# Nanobody design against a Bacteroidales MmcQ/YjbR family DNA-binding protein

Target, the MmcQ/YjbR family protein: MNIEDVRLECVSCHPAVEETFPFDDTNLVMKIGGKMFALLPLDNPDTISLKCDPALAVELRERYAGINPAWHFNKVHWIQIDISSVPDDVIRAQVAMSFSLVADKLTRKAKASLGL

Starting nanobody (both chains numbered sequentially): QVQLVETGGGLVQAGGSLRLSCAASGRTSRIYAMAWFRQAPGTEREFVALINVVGRTEYADSVKGRFVISRDNDKNMAYLQMNSLKSEDTAIYYCGAIQPALAGLPPYNQKDYYWGQGTQVTVSS

In silico complex, binder last:
């Protein structure tokens, strides 16, 4: 996959997904209910960052050389994925998993208002 | 690691409806996809339906338009609404859950699933 394929995968998780640039003009941040679930660096488009359960994150890093701790975020809860070396289906699955993890933490009121 | 329990099976007349439920319990990590498979006596187990964590679904051609899969992520539940039932739908229905780290593309890779015990569905004519 390339970075545009990842962007489309993120947007397809739910109609309420937002594309934002909260830090600068080049780091695309995907949000649901105002909460970040993916970071897509458009200037250096070989890697993405996703939220992940800590136990799963350990297992994924052991299975895939292209999955590493996301040192610029909370390394316990975030992974960094090399989208050129990690299989497309694994990337798609982890995008959906990150979205779901973040969406589930929203309040019931926020979920209802967003159609979650 | 994950335990799956199917409920809602039973005897129903052709043309009728039945709703199966699958409860997933055990450790911890979010389940990427849940699926239903079925097996009639003397046949191979066959795929019925799958739903992923964001609600995308897949169906076998034989059940499209008649069966609806859904899930409740908060409760780790999957449901199969079976409408317009036919005698050929008679089978043991198995719930499966894909391990998060093993999320794979072919829905028919049995070793990637944790499996339930199955629930019998019998459609009488």
């Amino acid at each position: 996959m390339n970075i545009e394929d990842v962007r489309l995968e993120c947007v397809s998780c739910h109609p309420a997904v937002e594309e934002t640039f909260p830090f600068d003009d080049t780091n695309l941040v995907m949000k649901i209910g105002g909460k970040m679930f993916a970071l897509l660096p458009l200037d250096n488009p070989d890697t993405i960052s996703l939220k992940c359960d800590p136990a799963l994150a350990v297992e994924l890093r052991e299975r895939y050389a292209g999955i590493n701790p996301a040192w610029h975020f909370n390394k316990v809860h975030w992974i960094q994925i090399d989208i050129s070396s990690v299989p497309d289906d694994v990337i798609r699955a982890q995008v959906a998993m990150s979205f779901s993890l973040v969406a589930d933490k929203l309040t019931r009121k926020a979920k209802a208002s967003l159609g979650l | 690691q994950v335990q799956l329990v199917e409920t809602g099976g039973g005897l129903v007349q052709a043309g009728g409806s039945l709703r199966l439920s699958c409860a997933a319990s055990g450790r911890t990590s979010r389940i990427y996809a849940m699926a239903w498979f079925r097996q009639a006596p003397g046949t191979e187990r066959e795929f019925v339906a799958l739903i992923n964590v964001v609600g995308r679904t897949e169906y076998a051609d034989s059940v499209k338009g008649r069966f609806v899969i859904s899930r409740d992520n908060d409760k780790n539940m999957a449901y199969l609404q079976m409408n317009s039932l036919k005698s050929e739908d008679t089978a043991i229905y198995y719930c499966g859950a894909i391990q998060p780290a093993l999320a794979g593309l072919p829905p028919y890779n049995q070793k990637d699933y944790y499996w339930g015990q199955g629930t019998q569905v019998t459609v009488s004519s």

All structures were computed, and every effect reflects a model's assessment of the predicted interface rather than a measurement.

## Trial 1

The first trial changed arginine 56 to threonine in the nanobody's CDR2. The arginine had formed a salt bridge with target Glu9 and a hydrogen bond with target Ser12. Predicted affinity was far lower than for the starting design, which remained the running best. Thr56 made no stable contact, probably because a short, neutral side chain could neither reach these partners nor complement the glutamate's charge.

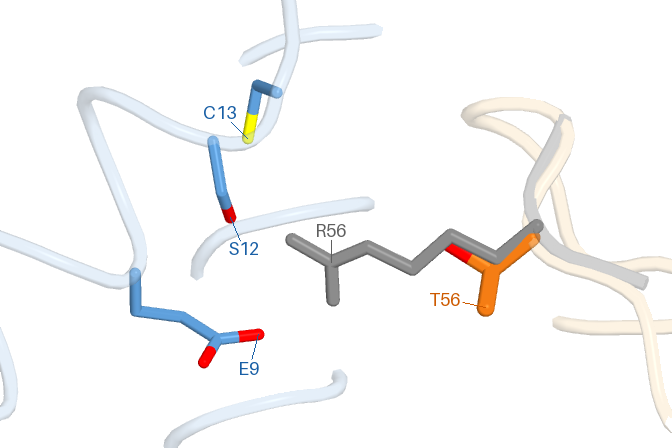
Arginine 56 to threonine near target Glu9 and Ser12, with the old side chain gray, the new one orange and target residues blue. In every panel, a dashed line is a polar contact in that particular model; the description keeps to bonds found in a majority of the models.

## Trial 2

Two changes were combined: isoleucine 31 to leucine in CDR1, where the original grazed target Met97, and arginine 56 to leucine, at the link to target Glu9 and Ser12. Predicted affinity fell sharply, and the model could not place the nanobody confidently. Leucine cannot form a salt bridge, a plausible cause given trial 1, although position 31 may also have contributed.

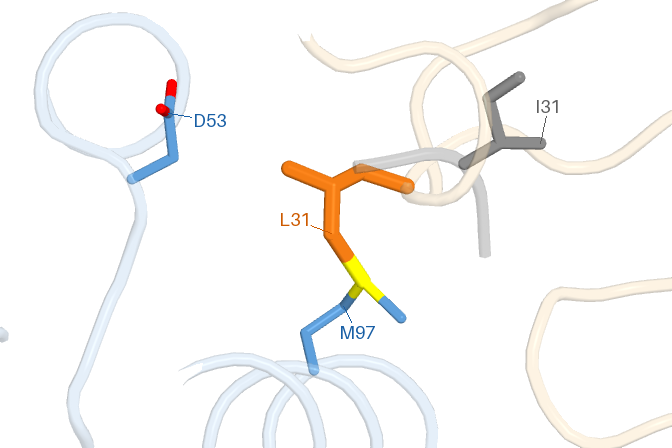
Isoleucine 31 to leucine, with target Asp53 and Met97.

## Trial 3

CDR1 received three changes: arginine 30 to methionine, isoleucine 31 to tyrosine and tyrosine 32 to glycine. On the target, Arg30 had packed against Met97, Leu101 and Asp104, forming a salt bridge with the last; Ile31 had brushed Met97; and Tyr32 had covered Ala93 and Met97. The variant had much lower predicted affinity and no reliable binding mode. Removing the ring at position 32 may have cost hydrophobic packing, but the effects could not be separated.

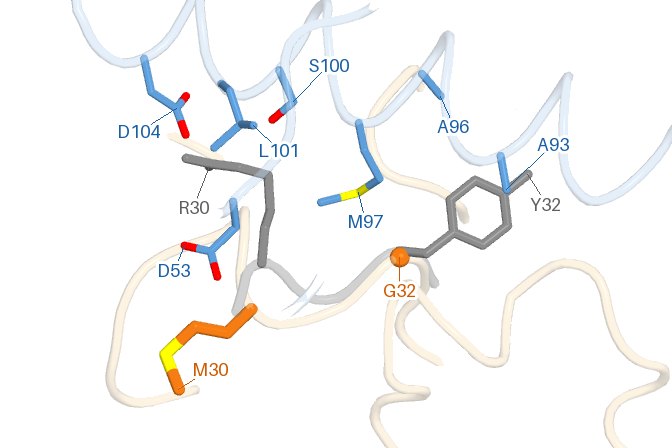
Arginine 30 to methionine and tyrosine 32 to glycine, near target Ala93, Met97 and Asp104.

## Trial 4

In CDR3, proline 100 to isoleucine was paired with leucine 105 to proline. Pro100 had lightly touched target Leu56, Gln94 and Met97, while Leu105 had rested against target Asp89. Predicted affinity was essentially unchanged, and the starting design was retained.

Ile100 packed against target Glu59 and Leu60, whereas Pro105 only skimmed Asp89. Nanobody Ala101 and Ala103 gained packing with target Val90 and Pro87, respectively, and the Gly104 backbone hydrogen-bonded to Asp89. The loop apparently found a different but comparable fit.

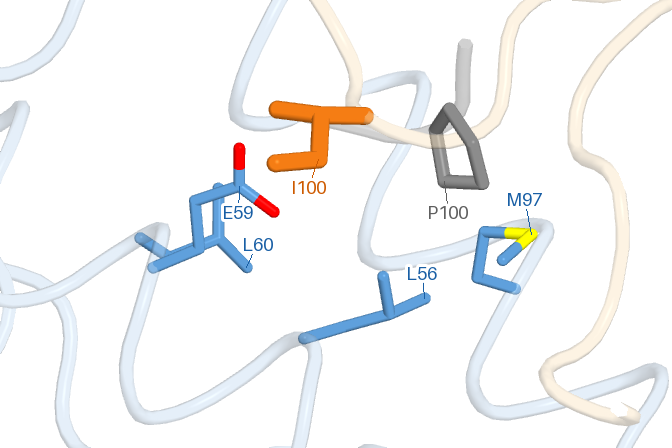
Proline 100 to isoleucine, with target Leu56, Glu59, Leu60 and Met97.

## Trial 5

This trial changed isoleucine 31 to phenylalanine and tyrosine 32 to threonine. Ile31 had lain at the edge of target Met97, and Tyr32 against both Ala93 and Met97. The pair lowered predicted affinity. Phe31 still only grazed Met97, and Thr32 kept just marginal contact with the tyrosine's partners. Nanobody Arg30 gained a hydrogen bond to the backbone of target Ser100, but this probably could not offset the poorer coverage of the hydrophobic helix face.

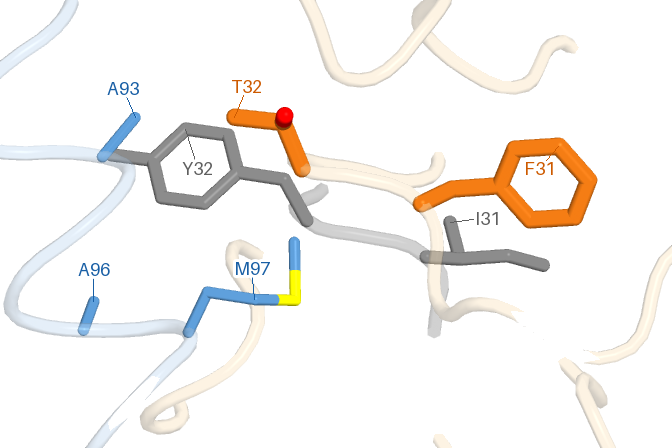
Isoleucine 31 to phenylalanine and tyrosine 32 to threonine, beside target Ala93, Ala96 and Met97.

## Trial 6

Isoleucine 31 to tyrosine was next tested alone, replacing a residue with only slight contact to target Met97. Predicted affinity was far lower, and the nanobody's placement became uncertain. So minor a contact did not explain the loss; the isoleucine may instead have supported the shape of CDR1. This change could by itself have accounted for the outcome of trial 3.

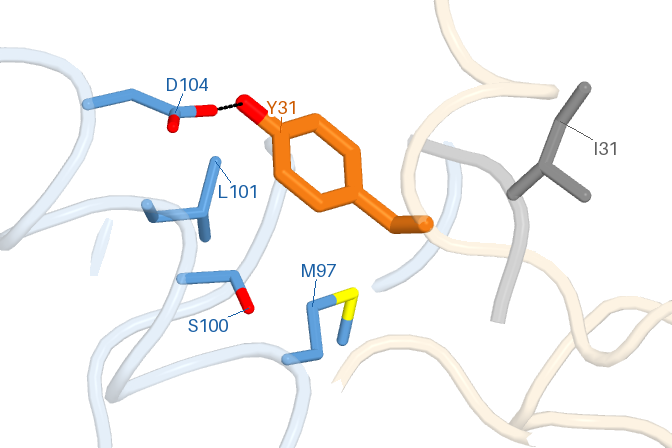
Isoleucine 31 to tyrosine, near target Met97, Ser100 and Leu101.

## Trial 7

Valine 53 to methionine in CDR2 accompanied leucine 102 to tryptophan in CDR3. Val53 had sat against target Ala96, Met97 and Ser100, and Leu102 had brushed target Arg63. A large drop in predicted affinity followed, with no dependable model of the complex. Both replacements were larger, so crowding was plausible, particularly at the closely packed position 53.

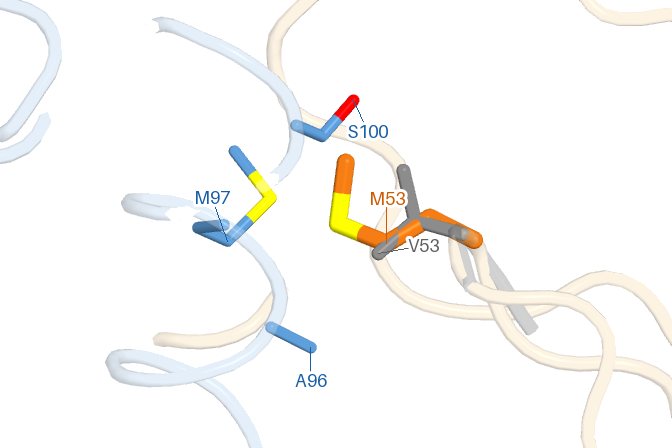
Valine 53 to methionine, facing target Ala96, Met97 and Ser100.

## Trial 8

Each CDR received one change: arginine 30 to isoleucine, arginine 56 to lysine and leucine 105 to glycine. On the target, Arg30 had engaged Met97, Leu101 and Asp104, Arg56 had bonded to Glu9 and Ser12, and Leu105 had packed against Asp89. Predicted affinity was higher, and this variant became the running best.

Lys56 preserved both the salt bridge and the hydrogen bond. Ile30 gave up the Asp104 salt bridge and lightly touched target Asp53, Leu56 and Met97, while Gly105 only grazed Asp89. Nanobody Tyr32 gained packing with target Ala96, and Pro100 packed against target Gln94 and hydrogen-bonded to it through the backbone. Smaller side chains may have let the loops settle closer, although no single change could be credited.

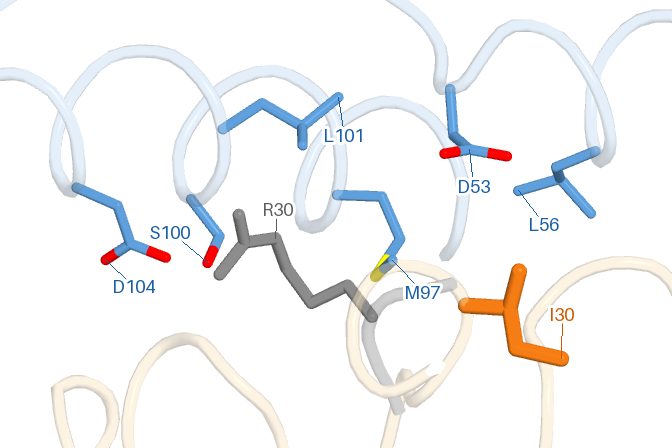
Arginine 30 to isoleucine, with target Asp53, Leu56, Met97 and Asp104.

## Trial 9

The new running best received arginine 27 to alanine in CDR1, valine 53 to isoleucine and glutamine 99 to histidine in CDR3. Arg27 had formed a salt bridge with target Asp53, Val53 had packed against target Ala96, Met97 and Ser100, and Gln99 had hydrogen-bonded to target Glu59. Predicted affinity stayed about level, so none was carried forward.

Ile53 and His99 kept their predecessors' contacts, but Ala27 had no lasting partner. Nanobody Ser29, Asp74 and Pro100 also lost contacts with target Asp53, Lys111 and Ala93, respectively. Opposing effects may have cancelled.

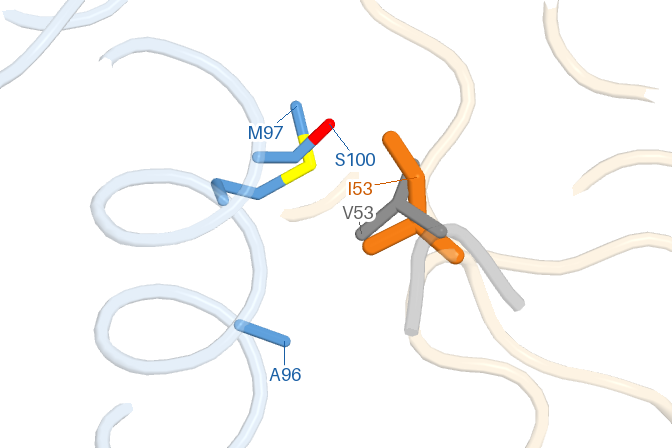
Valine 53 to isoleucine, against target Ala96, Met97 and Ser100.

## Trial 10

The only change was proline 100 to alanine. The proline had packed against target Leu56, Ala93, Gln94 and Met97, with a backbone hydrogen bond to Gln94. No appreciable difference in predicted affinity emerged, and the running best stood.

Ala100 retained Leu56, Met97 and the hydrogen bond, suggesting that the ring was dispensable. Nanobody Ala101 and Leu102 gained packing with target Glu59 and Arg63, respectively, while Ala103 lost target Pro87.

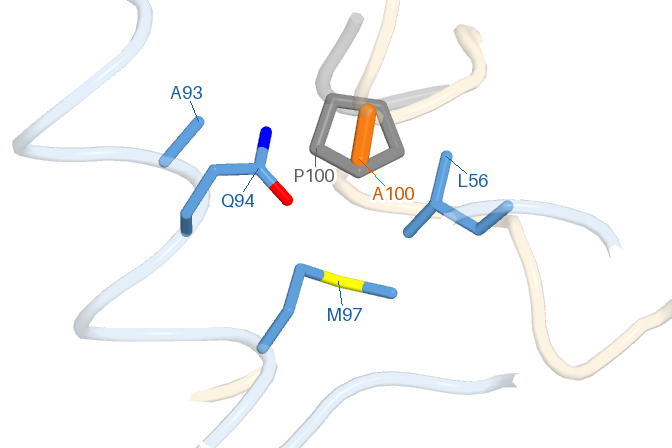
Proline 100 to alanine, with target Leu56, Ala93, Gln94 and Met97.

## Trial 11

This trial combined valine 53 to lysine, lysine 56 to leucine and alanine 103 to glycine. On the target, Val53 had contacted Ala96, Met97 and Ser100, Lys56 had bonded to Glu9 and Ser12, and Ala103 had rested on Pro87. Predicted affinity was much lower, and no convincing docking arrangement emerged. CDR2 probably suffered twice, gaining a charge at a largely nonpolar patch and losing the one that paired with Glu9.

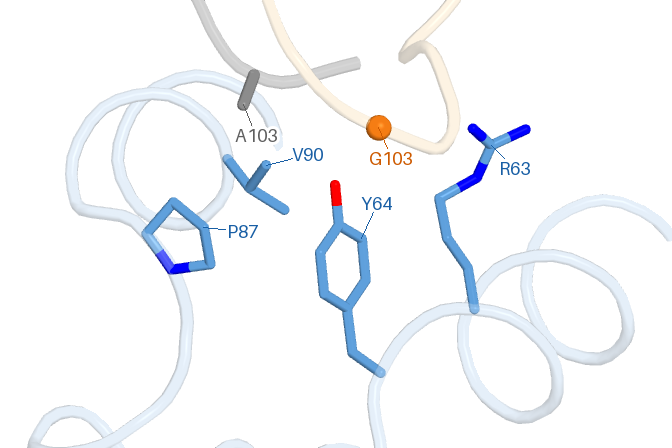
Alanine 103 to glycine, overlaid on the earlier design's pose near target Arg63, Tyr64, Pro87 and Val90.

## Trial 12

The changes were serine 29 to aspartate and isoleucine 31 to serine in CDR1, with glycine 105 to proline. Ser29 had hydrogen-bonded to target Asp53, while Ile31 and Gly105 had skimmed target Met97 and Asp89, respectively. Together they greatly lowered predicted affinity and left the binding mode unresolved. Repulsion between Asp29 and target Asp53 was one possible cause, and the loss of Ile31 another.

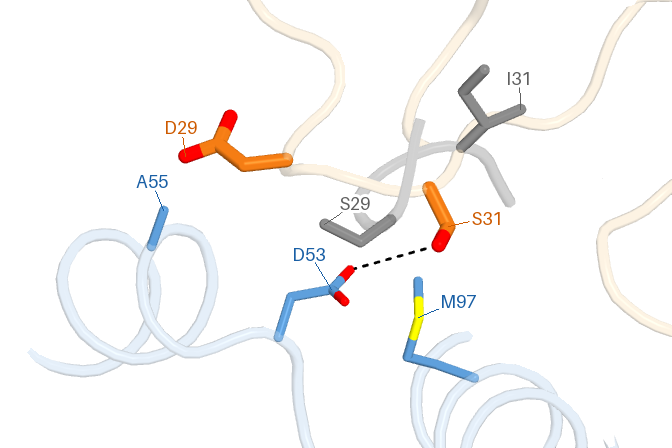
Serine 29 to aspartate and isoleucine 31 to serine, near target Asp53, Ala55 and Met97.

## Trial 13

Valine 54 to glutamate altered a CDR2 residue that had nestled against target Cys13, Ala96 and Phe99. The result was far lower predicted affinity. Glu54 still touched Cys13 and Ala96, but lost Phe99 and brought a negative charge close to target Glu9. Nanobody Lys56 also lost its bonds to Glu9 and Ser12, so the acid appeared to disrupt both a hydrophobic site and its polar neighbor.

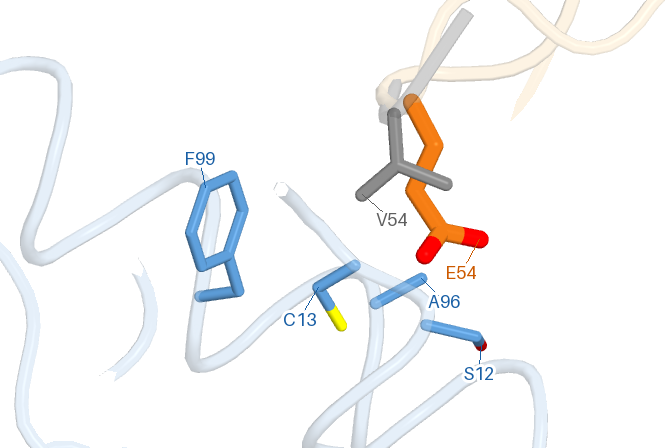
Valine 54 to glutamate, among target Ser12, Cys13, Ala96 and Phe99.

## Trial 14

Valine 53 to histidine was combined with alanine 101 to serine and leucine 102 to aspartate. On the target, Val53 had packed against Ala96, Met97 and Ser100; Ala101 had contacted Leu60 and made a backbone hydrogen bond to Tyr64; and Leu102 had brushed Arg63, Tyr64 and Val90. Predicted affinity dropped steeply, and the complex could not be modelled with confidence. All three changes put polar groups at partly hydrophobic surfaces, where shedding water was probably costly.

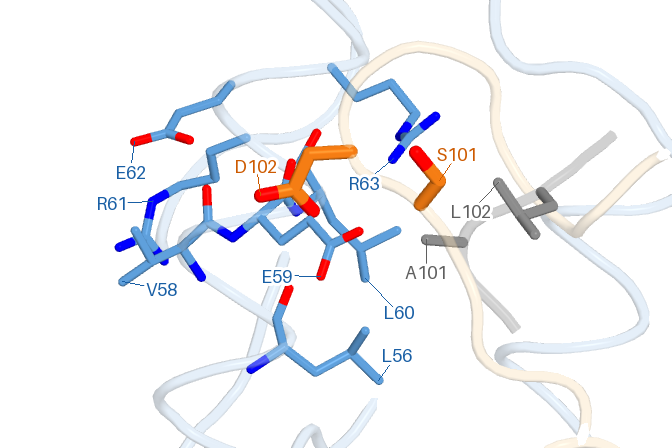
Alanine 101 to serine and leucine 102 to aspartate, overlaid on the earlier design's pose near target Glu59, Leu60 and Arg63.

## Trial 15

Glutamine 99 to histidine was now made alone, at the residue that hydrogen-bonded to target Glu59. Predicted affinity was higher, making this the running best.

His99 kept the hydrogen bond, and nanobody Arg27 gained a salt bridge with the same glutamate. Nanobody Ser29 lost its bond to target Asp53, and Pro100 its packing with target Ala93 and Gln94. The histidine may have helped organize both loops around Glu59. In trial 9, removing Arg27 or enlarging Val53 had presumably masked this benefit.

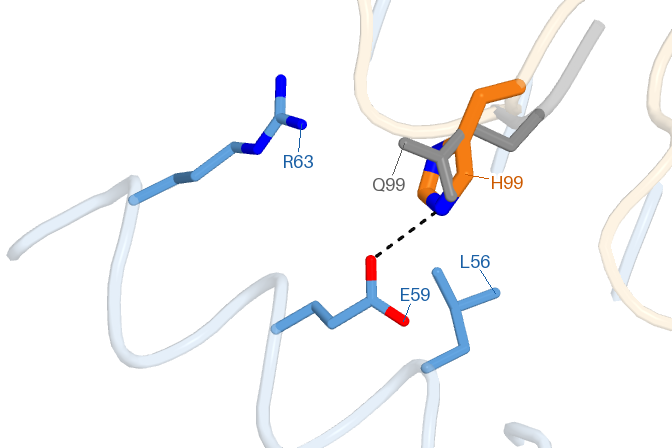
Glutamine 99 to histidine, with target Leu56, Glu59 and Arg63.

## Trial 16

Proline 100 to glutamate replaced a residue that packed against target Leu56 and Met97 and made a backbone hydrogen bond to Gln94. Predicted affinity was far below that of the running best.

Glu100 formed a salt bridge with target Arg63 but lay near the like-charged Glu59. Nanobody Ile30 gained packing with target Asp53, whereas Arg27 lost its Glu59 salt bridge, and Tyr32 and Lys56 lost packing with target Ala96 and Ser12, respectively. Since isoleucine and alanine had been tolerated here, charge was the likely problem.

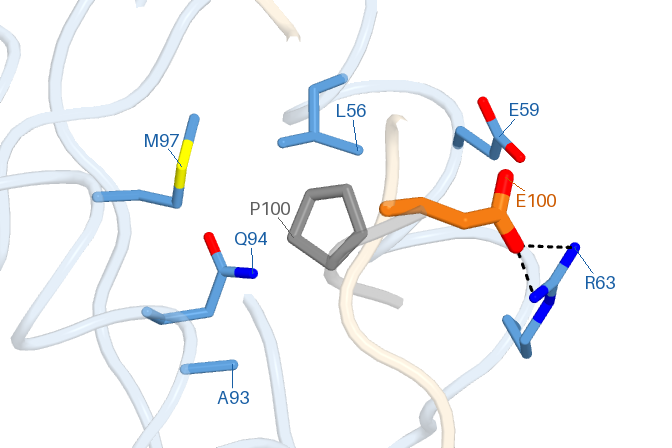
Proline 100 to glutamate, near target Leu56, Glu59, Arg63 and Met97.

## Trial 17

Proline 100 to alanine was paired with leucine 102 to valine. Pro100 had engaged target Leu56, Gln94 and Met97, and Leu102 had lightly touched target Arg63, Tyr64 and Val90. The pair gave higher predicted affinity and became the running best.

Ala100 preserved the proline's contacts, and Val102 remained peripheral, adding a slight contact with target Asp89. Nanobody Ile30, His99 and Ala101 packed against target Leu56, Glu59 and Leu60, respectively. Smaller residues may have let CDR3 seat more closely. Ala100 alone had been neutral, but before His99 was present, so the gain could not be assigned to Val102.

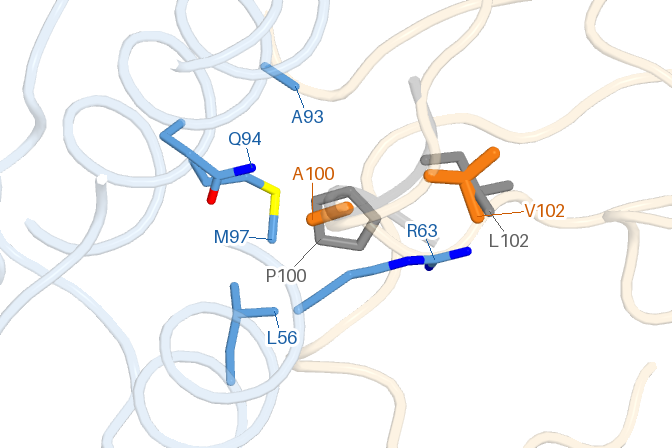
Proline 100 to alanine and leucine 102 to valine, with target Leu56, Arg63, Gln94 and Met97.

## The final design and the target's preferences

The overall best came from trial 17 and carried Ile30, Lys56, His99, Ala100, Val102 and Gly105. Its interface was modelled confidently, with far higher predicted affinity than at the start.

Final nanobody: QVQLVETGGGLVQAGGSLRLSCAASGRTSIIYAMAWFRQAPGTEREFVALINVVGKTEYADSVKGRFVISRDNDKNMAYLQMNSLKSEDTAIYYCGAIHAAVAGGPPYNQKDYYWGQGTQVTVSS

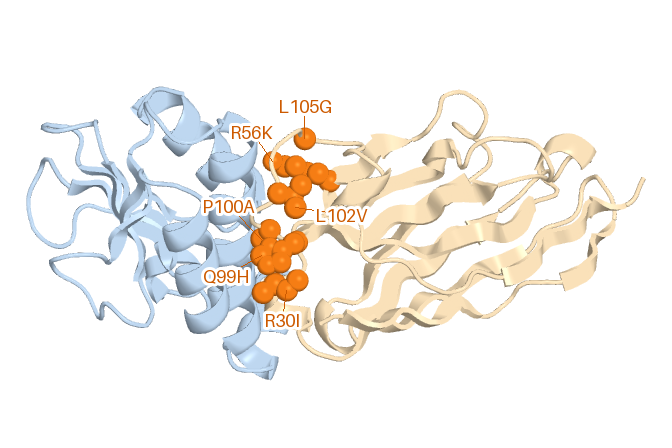
The final complex, with the target pale blue, the nanobody pale orange and side chains that differ from the start as orange spheres.

The predictions favored hydrophobic coverage of the target helix bearing Ala93, Ala96, Met97 and Phe99, supplied by the nanobody's aromatic Tyr32 and compact, branched Val53 and Val54. Polar contacts flanked this core: a long, positive side chain at nanobody position 56 for target Glu9 and Ser12, and Arg27 with His99 for target Glu59. Small nonpolar residues suited nanobody positions 100 to 102, near target Leu56, Leu60 and Arg63, while the backbones of Ala100, Ala101 and the glycines at 104 and 105 hydrogen-bonded to target Gln94, Tyr64 and Asp89, respectively.

The predictions argued against acids at nanobody positions 54 and 100, both near target glutamates, and against losing the charge at 56. Long or polar residues at 53 appeared unfavorable, though they were tested only in combinations. Ile31 was best left in place, since every variant that replaced it had lower predicted affinity despite its slight contact with the target.